Design review of an antibody Fv against bovine LDOC1

The target is protein LDOC1 from Bos taurus: MVDELVLLLHALLMRHRALSIENSQLMEQLRLLVCERATLLRQVRPPSCPVPFPETFDGESSRLPEFIVQTASYMLVNENRFCNDAMKVAFLISLLTGEAEEWVVPYIEMDSPILGDYRAFLDKMKQCFGWDDDEEDEDEYEEDDY

The starting Fv, numbered sequentially along each chain: VH: QVQLQESGPGLVKPSETLSLTCTVSGFSFTIFFWHWVRQAPGKGLEWLGVIFSDGSTDYNTPFTSRLTISVDTSKNQFSLKLSSVTAADTAVYYCARGLYLLLLHWGQGTLVTVSS VL: EIVLTQSPDFQSVTPKEKVTITCRASQSVEAQLHWYQQKPDQSPKLLIKHASTLQSGIPSRFSGSGSGTDFTLTINSLEAEDAATYYCQQGVDLPLTFGQGTKLEIK

Computed backbone of the complex, before any changes:
């Protein structure tokens, strides 16, 4: 019984270690890609690495992908300021102007659960501001009719 | 409509602790940042610090050893304590609600005088 | 720490004139520069957010411009009620910092 528990604990520790290493490698790859992009921009313009502060989003659908990338990259580099999903959503909301600012007001007034869930908030933004691959999401999710 | 109201003693003796409370009416605390800003008589605005609803804080460098900001979401209140005050801490103290670092709504302000 | 320098510190202005106040940041704040109005014995009030976006309820005679390090608040036709002190504030980094203020008086 003790030997079985030791073997189970060892297997769990090995899995945890492997996942931690993979997560660290993915985070490092992201950091390197951000810096590589900054380096290429330096050949055309003076670049920087840390990531520049994100631009505001006014609801124009063609700008949504760039907004998501800019904000995600900024929060990744400044992860000590964005320690939970509510802070990440608060940061996104602070950058909304125009139609996007008006769009978010009902969610704030209702204290919607998406305000504490970064992925759910992004998914709602994608739905409302016309992410270009919109038929993929609705049809595929209905197959799992839970 | 959001309303913020500062409350606390208007007179504090040197070396004692200045203690203020901001009472907030309106929306939930979930995504808002809660700031304290002060203004010495005839002077400009000085940011003191901020607290988020999860209790995490950031303080302006000169105040890190003396300043404590706290939040009680069950009472819709957040508070300021500034220890070891001197005459230089005489100011109007404002609480403010922020969308991150944008100060949307300000309280009326309360004058705190530090005098022996 | 990002230092904001306003110009001028003080200006006496005739009604209906155009007023320009500048704010210069010690490093780029992109578009995260906000303007506040503080009338005597009142708390500050947000006028302009994100350098150029007019806050709801603020008269259209107020406008803001700029990006990076150099910013301008403009009052196109000054009214008597605009006598106040104006502050710029950067919203990029902690600690939050304000300009030293620009006091406008009516002459």
């Amino acid at each position: 019984m003790v030997d079985e528990l030791v073997l189970l604990l060892h297997a769990l520790l090995m899995r945890h270690r492997a996942l931690s290493i993979e997560n660290s490698q993915l985070m490092e790859q992201l950091r390197l890609l951000v810096c590589e992009r900054a380096t290429l921009l330096r050949q055309v313009r003076p670049p920087s690495c840390p990531v520049p502060f994100p631009e505001t989003f006014d609801g124009e659908s063609s700008r949504l992908p760039e907004f998501i990338v800019q904000t995600a990259s900024y929060m990744l580099v400044n992860e000590n300021r964005f320690c939970n999903d509510a802070m990440k959503v608060a940061f996104l909301i602070s950058l909304l102007t125009g139609e996007a600012e008006e769009w978010v007001v009902p969610y704030i007034e209702m204290d919607s659960p998406i305000l504490g869930d970064y992925r759910a908030f992004l998914d709602k933004m994608k739905q409302c501001f016309g992410w270009d691959d919109d038929e993929e999401d609705e049809d595929e999710y209905e197959e799992d009719d839970y | 409509q959001v309303q913020l109201q500062e409350s606390g003693p208007g007179l504090v003796k040197p070396s004692e602790t200045l203690s203020l409370t901001c009472t907030v009416s309106g929306f939930s605390f979930t995504i808002f940042f809660w700031h304290w800003v002060r203004q010495a008589p005839g002077k400009g605005l000085e940011w003191l610090g901020v607290i988020f609803s999860d209790g995490s804080t950031d303080y302006n460098t000169p105040f890190t050893s003396r300043l404590t900001i706290s939040v009680d979401t069950s009472k819709n209140q957040f508070s300021l304590k500034l220890s070891s005050v001197t005459a230089a801490d005489t100011a109007v103290y404002y609480c403010a609600r922020g969308l991150y670092l944008l100060l949307l709504h300000w309280g009326q302000g309360t004058l705190v005088t530090v005098s022996s | 720490e990002i230092v904001l320098t306003q110009s001028p510190d003080f200006q006496s202005v005739t009604p209906k004139e155009k007023v320009t106040i500048t704010c210069r940041a010690s490093q780029s704040v992109e578009a995260q520069l906000h303007w506040y109005q503080q009338k005597p014995d009142q708390s500050p009030k947000l006028l302009i957010k994100h350098a150029s976006t007019l806050q709801s309820g603020i008269p259209s005679r107020f406008s803001g411009s700029g990006s990076g390090t150099d910013f301008t608040l403009t009052i196109n036709s000054l009214e008597a009620e605009d006598a106040a002190t104006y502050y710029c504030q950067q919203g990029v980094d902690l600690p939050l910092t304000f300009g030293q203020g620009t006091k406008l008086e009516i002459k």

Every structure and binding outcome here is a computed prediction, with no experimental measurement behind it.

The first mutant combines VH p.Phe32Tyr with VL p.His50Tyr and p.Val92Glu. Initially, VH Phe32 touches Ile108, VL His50 meets Thr56 and the Ser94 backbone, and VL Val92 touches Phe53 (residues without a chain label are the target's). Once these mutations are introduced, the predicted interaction strengthens, making this the incumbent. The pose shifts. VH Tyr32 keeps Ile108, VL Tyr50 lies against Phe53, Ser94 and Leu95 and hydrogen-bonds to Ser94, and VL Glu92 forms salt bridges with Arg45 and Arg81. Broader packing and complementary charge may both help.

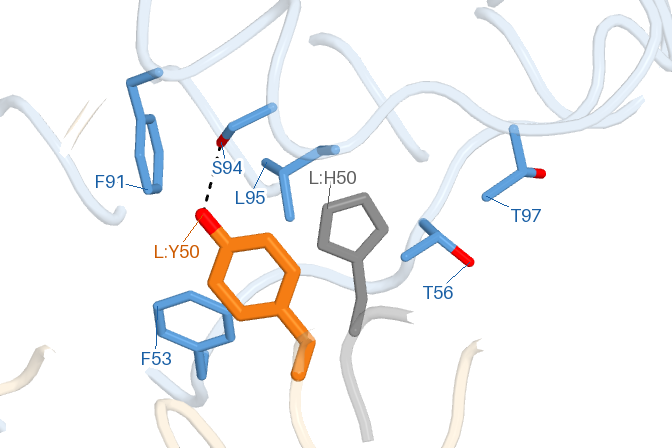
VL p.His50Tyr, with the old side chain gray, the new one orange, and target Phe53, Ser94 and Leu95 blue. The close-ups each come from a single predicted structure, whose polar contacts are dashed; a bond that most other predictions lack is treated as absent in the text.

Next come VH p.Trp34Asn and p.Tyr100Phe with VL p.Ala31Leu and p.Leu94Tyr. VH Trp34 has no stable contact, VH Tyr100 rests on Phe82 and Phe91, VL Ala31 meets Phe53, and VL Leu94 grazes Arg42. Given these mutations, the mutant is expected to roughly equal the incumbent in binding, and is not kept. VH Phe100 and VL Leu31 retain the same partners, while VL Tyr94 and VH Asp58 engage Arg42 without evident net benefit.

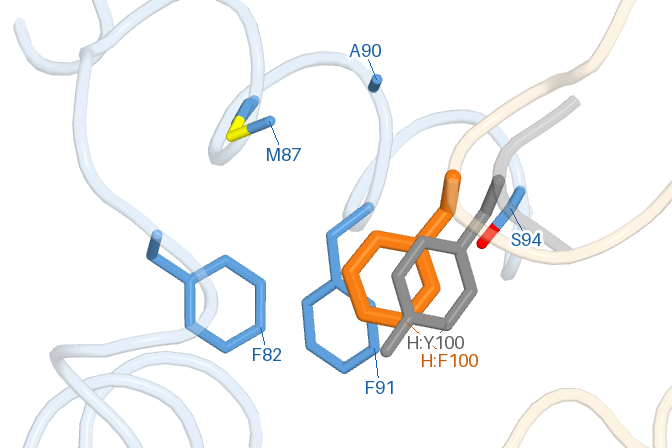
VH p.Tyr100Phe beside target Phe82, Met87 and Phe91.

VH p.Tyr100Phe, VL p.Ala31Leu and VL p.Leu94Tyr recur with VL p.Thr53Ala, replacing a threonine that touches Thr56 and Thr97. Where these mutations are made, predicted affinity climbs slightly, giving a new incumbent. VH Phe100 keeps its aromatic partners, VL Leu31 and VL Ala53 make only glancing contacts, and VL Tyr94 makes no lasting one. VL Lys49 and VL Gln55 now bond with Glu101. The smaller alanine may let this loop settle differently, though its effect is not isolated.

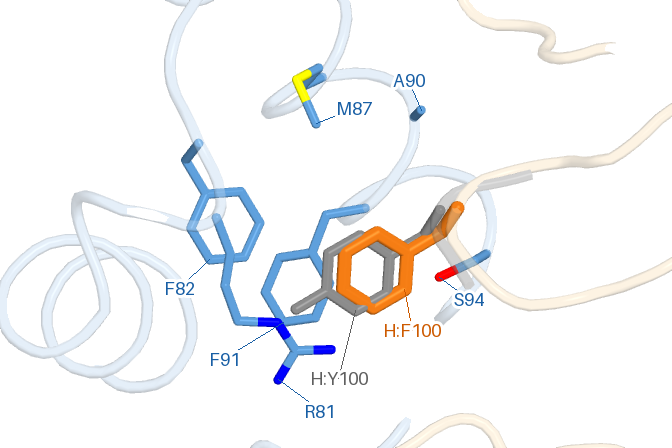
VH p.Tyr100Phe with target Arg81, Phe82 and Phe91.

The next mutant carries VH p.Ile31Trp, p.Phe33Glu and p.Phe100Met with VL p.Tyr50Trp. VH Ile31 touches Ala86, Val89, Ala90 and Leu115, VH Phe33 touches Met87, VH Phe100 meets Phe82 and Phe91, and VL Tyr50 covers the Ser94 patch. Once these are introduced, the predicted interaction weakens sharply, and the incumbent stays. No reliable binding arrangement emerges. Crowding by the tryptophans and a charge against greasy Met87 are plausible causes.

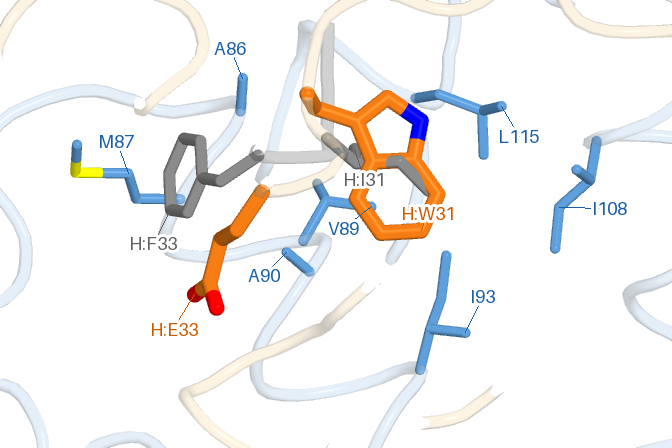
VH p.Ile31Trp and p.Phe33Glu with target Met87, Val89, Ala90 and Leu115.

VH p.Leu102His accompanies VL p.Leu31Ala, p.Tyr50His and p.Glu92Phe. VH Leu102 and VL Tyr50 both touch Ser94, VL Leu31 grazes Phe53, and VL Glu92 pairs with Arg45. Given these mutations, binding is expected to fall short of the incumbent's. VH His102 keeps Ser94, but VL His50 loses packing against Thr56 and Ser94, and VL Phe92 trades the salt bridge for a backbone hydrogen bond to Arg81. Either loss could matter.

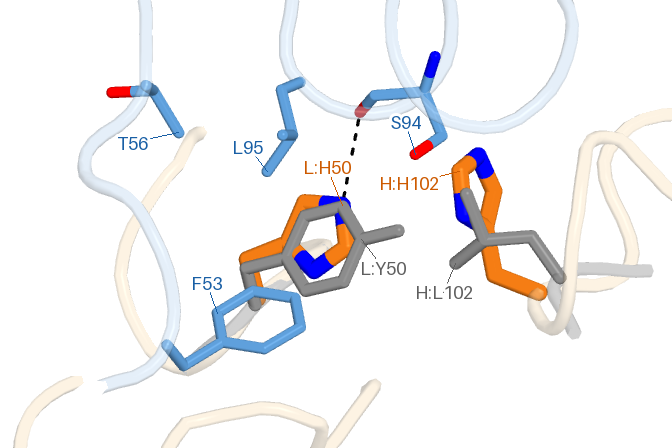
VL p.Tyr50His and VH p.Leu102His with target Phe53, Thr56, Ser94 and Leu95.

VL p.Glu30Val, p.Gln32Tyr and p.Glu92Ser alter neighbors of Phe53 and the partner of Arg45. Where they are made, modelled affinity drops steeply. VL Val30 and VL Tyr32 still touch Phe53, and the tyrosine hydrogen-bonds to Tyr74, but the salt bridges to Arg45 and Glu101 disappear. Removing acids near the target's arginines may hurt, although VL Asp93 picks up Arg81.

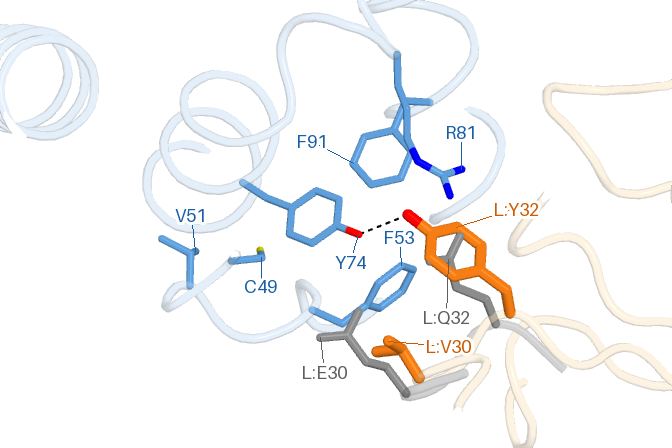
VL p.Gln32Tyr and p.Glu30Val with target Phe53, Tyr74 and Arg81.

VH p.Leu102Ile joins VL p.Tyr50His and p.Glu92Phe, again changing residues that hold Ser94 and Arg45. Once these are introduced, the computed interaction weakens. VH Ile102 only brushes Ser94, VL His50 covers less surface than tyrosine, and VL Phe92 cannot pair with Arg45. New packing on Met87 by VH Phe52 and VH Phe100 apparently fails to compensate.

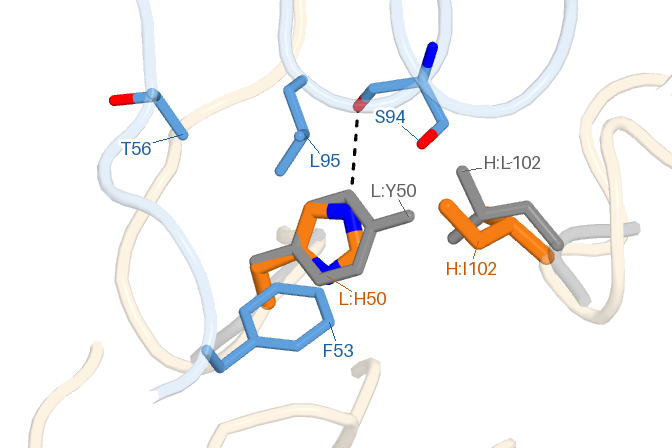
VL p.Tyr50His and VH p.Leu102Ile with target Phe53, Ser94 and Leu95.

Another mutant combines VH p.Ser53Asn and p.Phe100Val with VL p.Glu92Leu and p.Pro95Leu. Of the old residues, only VH Phe100, on Phe82 and Phe91, and VL Glu92, on Arg45, make stable contacts. Given these mutations, binding is expected to about match the incumbent, which remains. VH Val100 touches Ala90 and Phe91, and VH Asn53 hydrogen-bonds to Asn84. Either such gains offset the lost Phe82 and Arg45 contacts, or those contacts are dispensable.

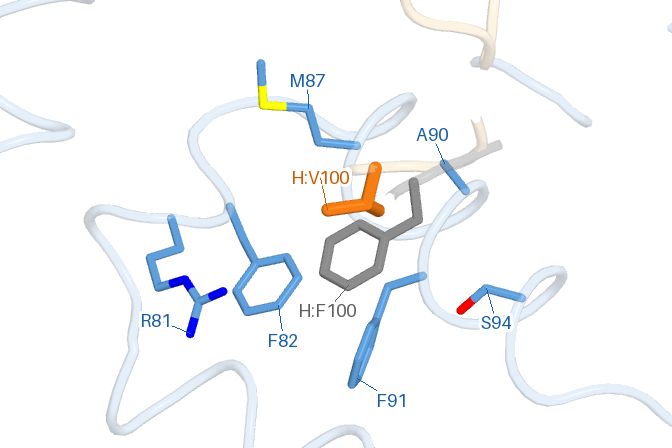
VH p.Phe100Val with target Phe82, Ala90 and Phe91.

VL p.Tyr50His and p.Glu92Phe, at the Ser94 and Arg45 contacts, now come with VL p.Ala53Ser, where alanine skims Thr56 and Thr97. Where these are made, predicted affinity falls a long way. VL Ser53 stays peripheral, but VL His50 loses Ser94 altogether, the Arg45 bridge goes, and VH Ile31 leaves Val89 and Ala90. Loosening across both chains may explain the size of the drop.

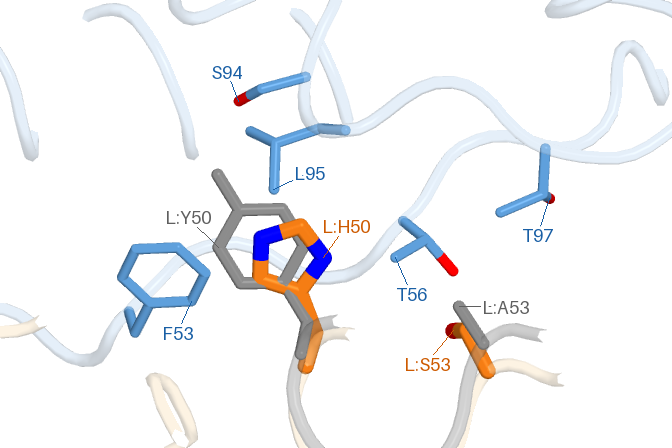
VL p.Tyr50His and p.Ala53Ser with target Thr56, Ser94 and Thr97.

VH p.Leu101Asp and VL p.Gln55Leu replace a leucine that grazes Arg81 and a glutamine hydrogen-bonded to Glu101. Once they are introduced, the predicted interaction strengthens slightly, and this becomes the incumbent. VH Asp101 forms a salt bridge with Arg81, while VL Leu55 makes no stable contact and VL Lys49 releases Glu101. Giving Arg81 an acidic partner probably outweighs those losses.

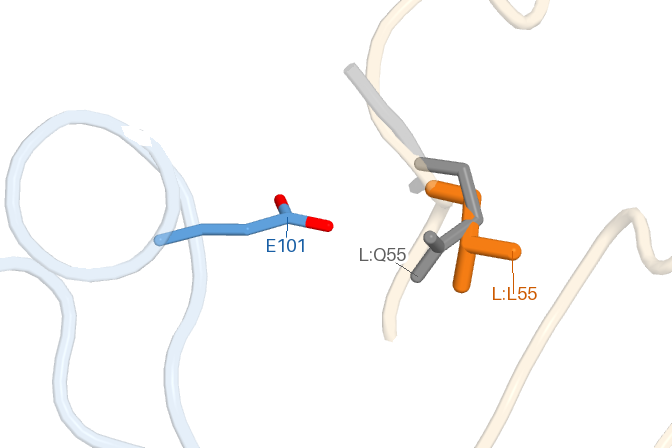
VL p.Gln55Leu with target Glu101.

VH p.Ile31Phe is paired with VL p.Glu92Gln. In this incumbent, VH Ile31 touches Val89, Ala90, Ile108 and Leu115, and VL Glu92 bonds to Arg81 through its own backbone. Given this pair, the mutant is expected to bind about as well as the incumbent, and is set aside. VH Phe31 exchanges Ile108 for Ile93, and VL Gln92 keeps the backbone bond. Both seem to preserve the chemistry these sites use.

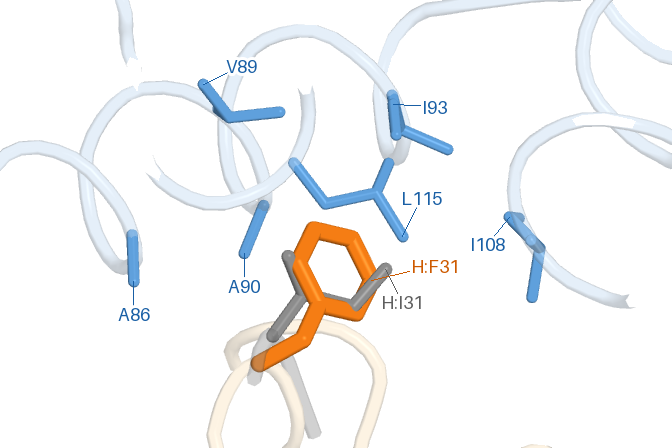
VH p.Ile31Phe with target Val89, Ile93, Ile108 and Leu115.

VH p.Leu104Ala, at a position without stable contact, accompanies VL p.Tyr50His, p.Ala53Ser and p.Glu92Phe, whose old residues meet the Ser94 patch, skim Thr56 and Thr97, and bond to Arg81, respectively. Where these are made, computed affinity slips. VL Phe92 finds Arg45, Pro47 and Ser48, but VL His50 retains only Phe53. The new packing seems a poor exchange for Ser94 and Leu95.

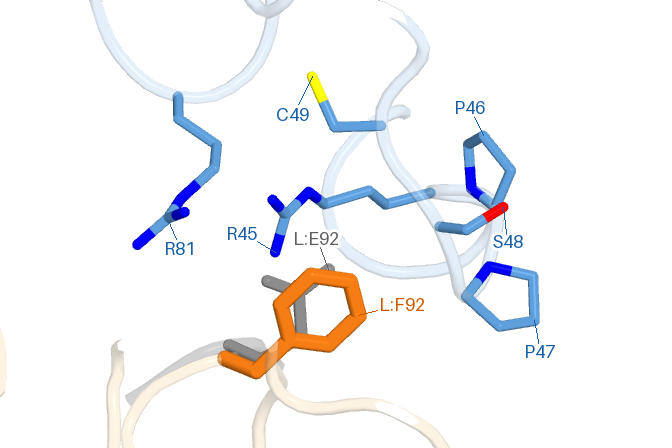
VL p.Glu92Phe with target Arg45, Pro47, Ser48 and Arg81.

Next, VH p.Asp58Asn and p.Leu102Asn join VL p.Leu31Ala and p.Tyr50His. VH Asp58 has no regular partner, VH Leu102 touches Ser94, VL Leu31 touches Phe53, and VL Tyr50 meets both. Once these are introduced, the modelled interaction persists essentially unaltered, and the incumbent stands. VH Asn102 and VL Ala31 lose contact, while VL His50 touches Phe53, Thr56 and Leu95 and bonds to the Ser94 backbone. Histidine can apparently serve here, at least with VL Glu92 retained.

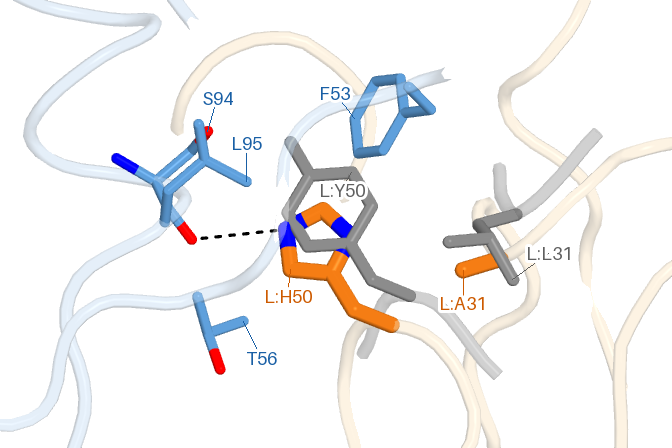
VL p.Tyr50His and p.Leu31Ala with target Phe53, Ser94 and Leu95.

VH p.Leu99Phe, p.Phe100Gln and p.Leu102Asn come with VL p.Lys49Tyr. The old VH residues together cover Phe82, Ala90, Phe91, Ile93 and Ser94, and VL Lys49 bonds to the backbone of Ser94 and Leu96. Given these mutations, binding is expected to fall far short of the incumbent's. The Fv cannot be placed with confidence, so new contacts are unknown. A polar amide facing the target's phenylalanines and extra bulk at VH 99 may disrupt the hydrophobic center.

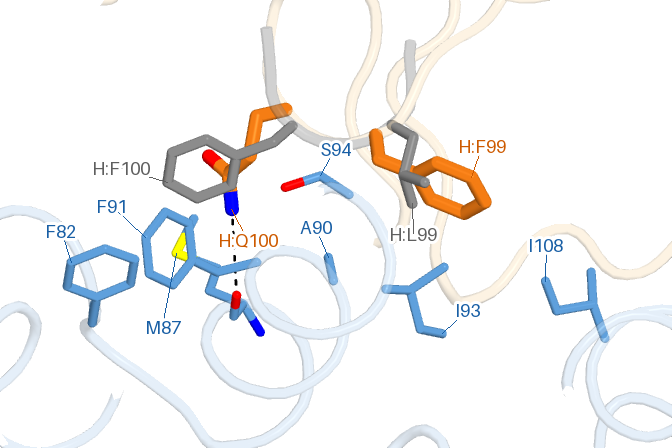
VH p.Phe100Gln and p.Leu99Phe with target Phe82, Ala90, Phe91 and Ile93.

VL p.Gln32Asp, p.Ser56Asn and p.Glu92Trp follow. VL Gln32 touches Phe53 and hydrogen-bonds to Tyr74, VL Ser56 brushes Glu101, and the VL Glu92 backbone holds Arg81. Where these are made, predicted affinity slips. VL Trp92 adds Arg45 and Phe53, and VL Asn56 meets Glu101, but VL Asp32 loses Tyr74 and VL Leu31 loses Phe53. The shorter acid may lack reach, and the indole may displace existing packing.

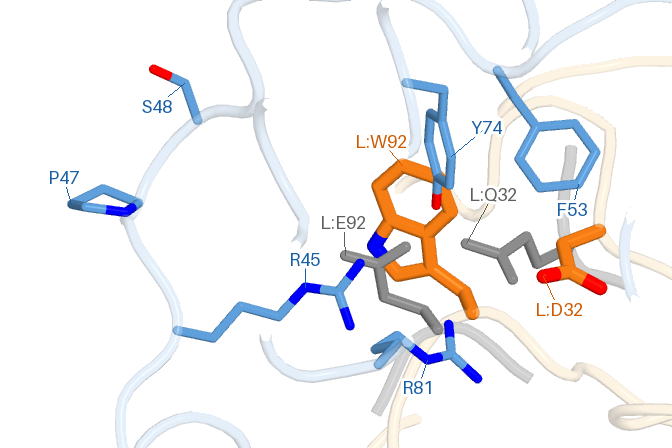
VL p.Glu92Trp and p.Gln32Asp with target Arg45, Phe53, Tyr74 and Arg81.

VH p.Thr30His is combined with VL p.Tyr50Ile and p.Asp93Leu. VH Thr30 bonds to Asp111 and touches Leu115, VL Tyr50 spans Phe53, Ser94 and Leu95, and VL Asp93 grazes Arg45. Once these are introduced, the computed interaction weakens. VL Leu93 reaches Gln43 and Val44, but VH His30 keeps only Asp111 and VL Ile50 only Phe53. Isoleucine, lacking both a ring and a polar group, probably fits this patch poorly.

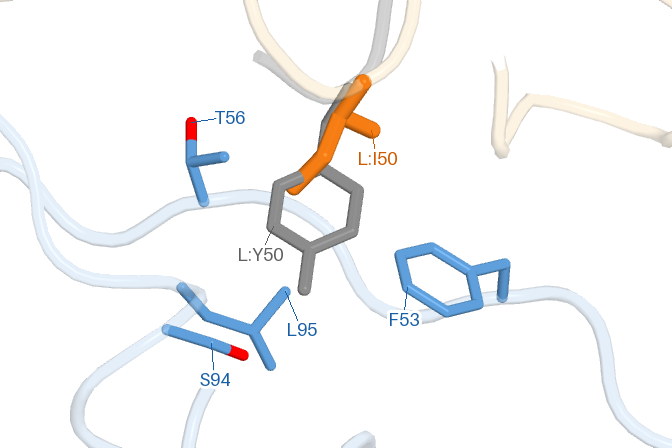
VL p.Tyr50Ile with target Phe53, Ser94 and Leu95.

VH p.Asp58His accompanies VL p.Tyr50His, p.Glu92Phe and p.Tyr94Leu. Among the old residues, only VL Tyr50, on the Ser94 patch, and VL Glu92, at Arg81, hold the target steadily. Given these mutations, the mutant is expected to bind less well than the incumbent. VL Phe92 keeps the backbone bond, but VL His50 loses Ser94 and VH Phe33 leaves Met87. Every mutant pairing VL His50 with VL Phe92 fares worse, which suggests that the pair, or the phenylalanine itself, is unfavorable.

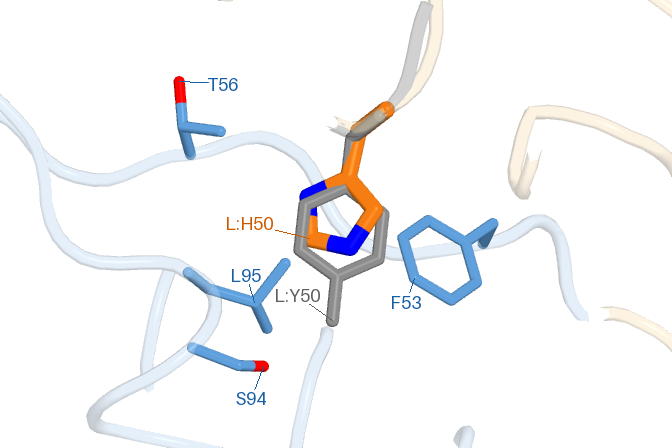
VL p.Tyr50His with target Phe53, Thr56, Ser94 and Leu95.

The best design overall carries VH p.Phe32Tyr, p.Tyr100Phe and p.Leu101Asp with VL p.Ala31Leu, p.His50Tyr, p.Thr53Ala, p.Gln55Leu, p.Val92Glu and p.Leu94Tyr. It is predicted to bind far better than the starting Fv, with a confidently modelled interface.

Its sequence: VH: QVQLQESGPGLVKPSETLSLTCTVSGFSFTIYFWHWVRQAPGKGLEWLGVIFSDGSTDYNTPFTSRLTISVDTSKNQFSLKLSSVTAADTAVYYCARGLFDLLLHWGQGTLVTVSS VL: EIVLTQSPDFQSVTPKEKVTITCRASQSVELQLHWYQQKPDQSPKLLIKYASALLSGIPSRFSGSGSGTDFTLTINSLEAEDAATYYCQQGEDYPLTFGQGTKLEIK

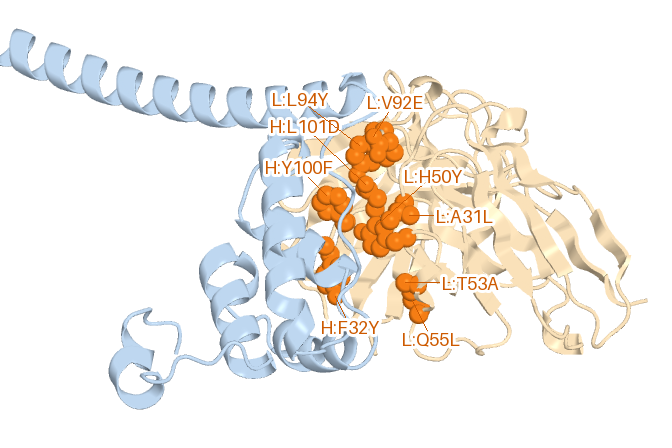
The whole final complex, with the target pale blue, the binder pale orange and side chains that differ from the start as orange spheres.

The predictions favor a hydrophobic center: VH Leu99 on Ala90 and Ile93, VH Phe100 on Phe82 and Phe91, VH Phe33 and VH Phe52 on Met87, and isoleucine or phenylalanine at VH 31 against Val89 and Leu115. Tyrosine and valine also appear tolerable at VH 100. Alongside, they favor VL Tyr50, which combines packing on Phe53 and Leu95 with a hydrogen bond to Ser94.

Around that center, the favored design offers VH Asp101 to Arg81, the small hydroxyl side chains of VH Ser28 and VH Thr30 to Asp111, and VL Gln32 to Tyr74. VL 92 bonds to Arg81 through its backbone and accepts glutamate, glutamine or, in one combination, leucine. Bonds to Glu101 appear expendable.

The predictions discourage large aromatics at VL 92, notably phenylalanine alongside VL His50, as well as isoleucine at VL 50 and combinations that put polar residues at VH 33 or VH 100 while adding bulk nearby. Because every mutant carries several mutations, these preferences for individual positions remain inferences.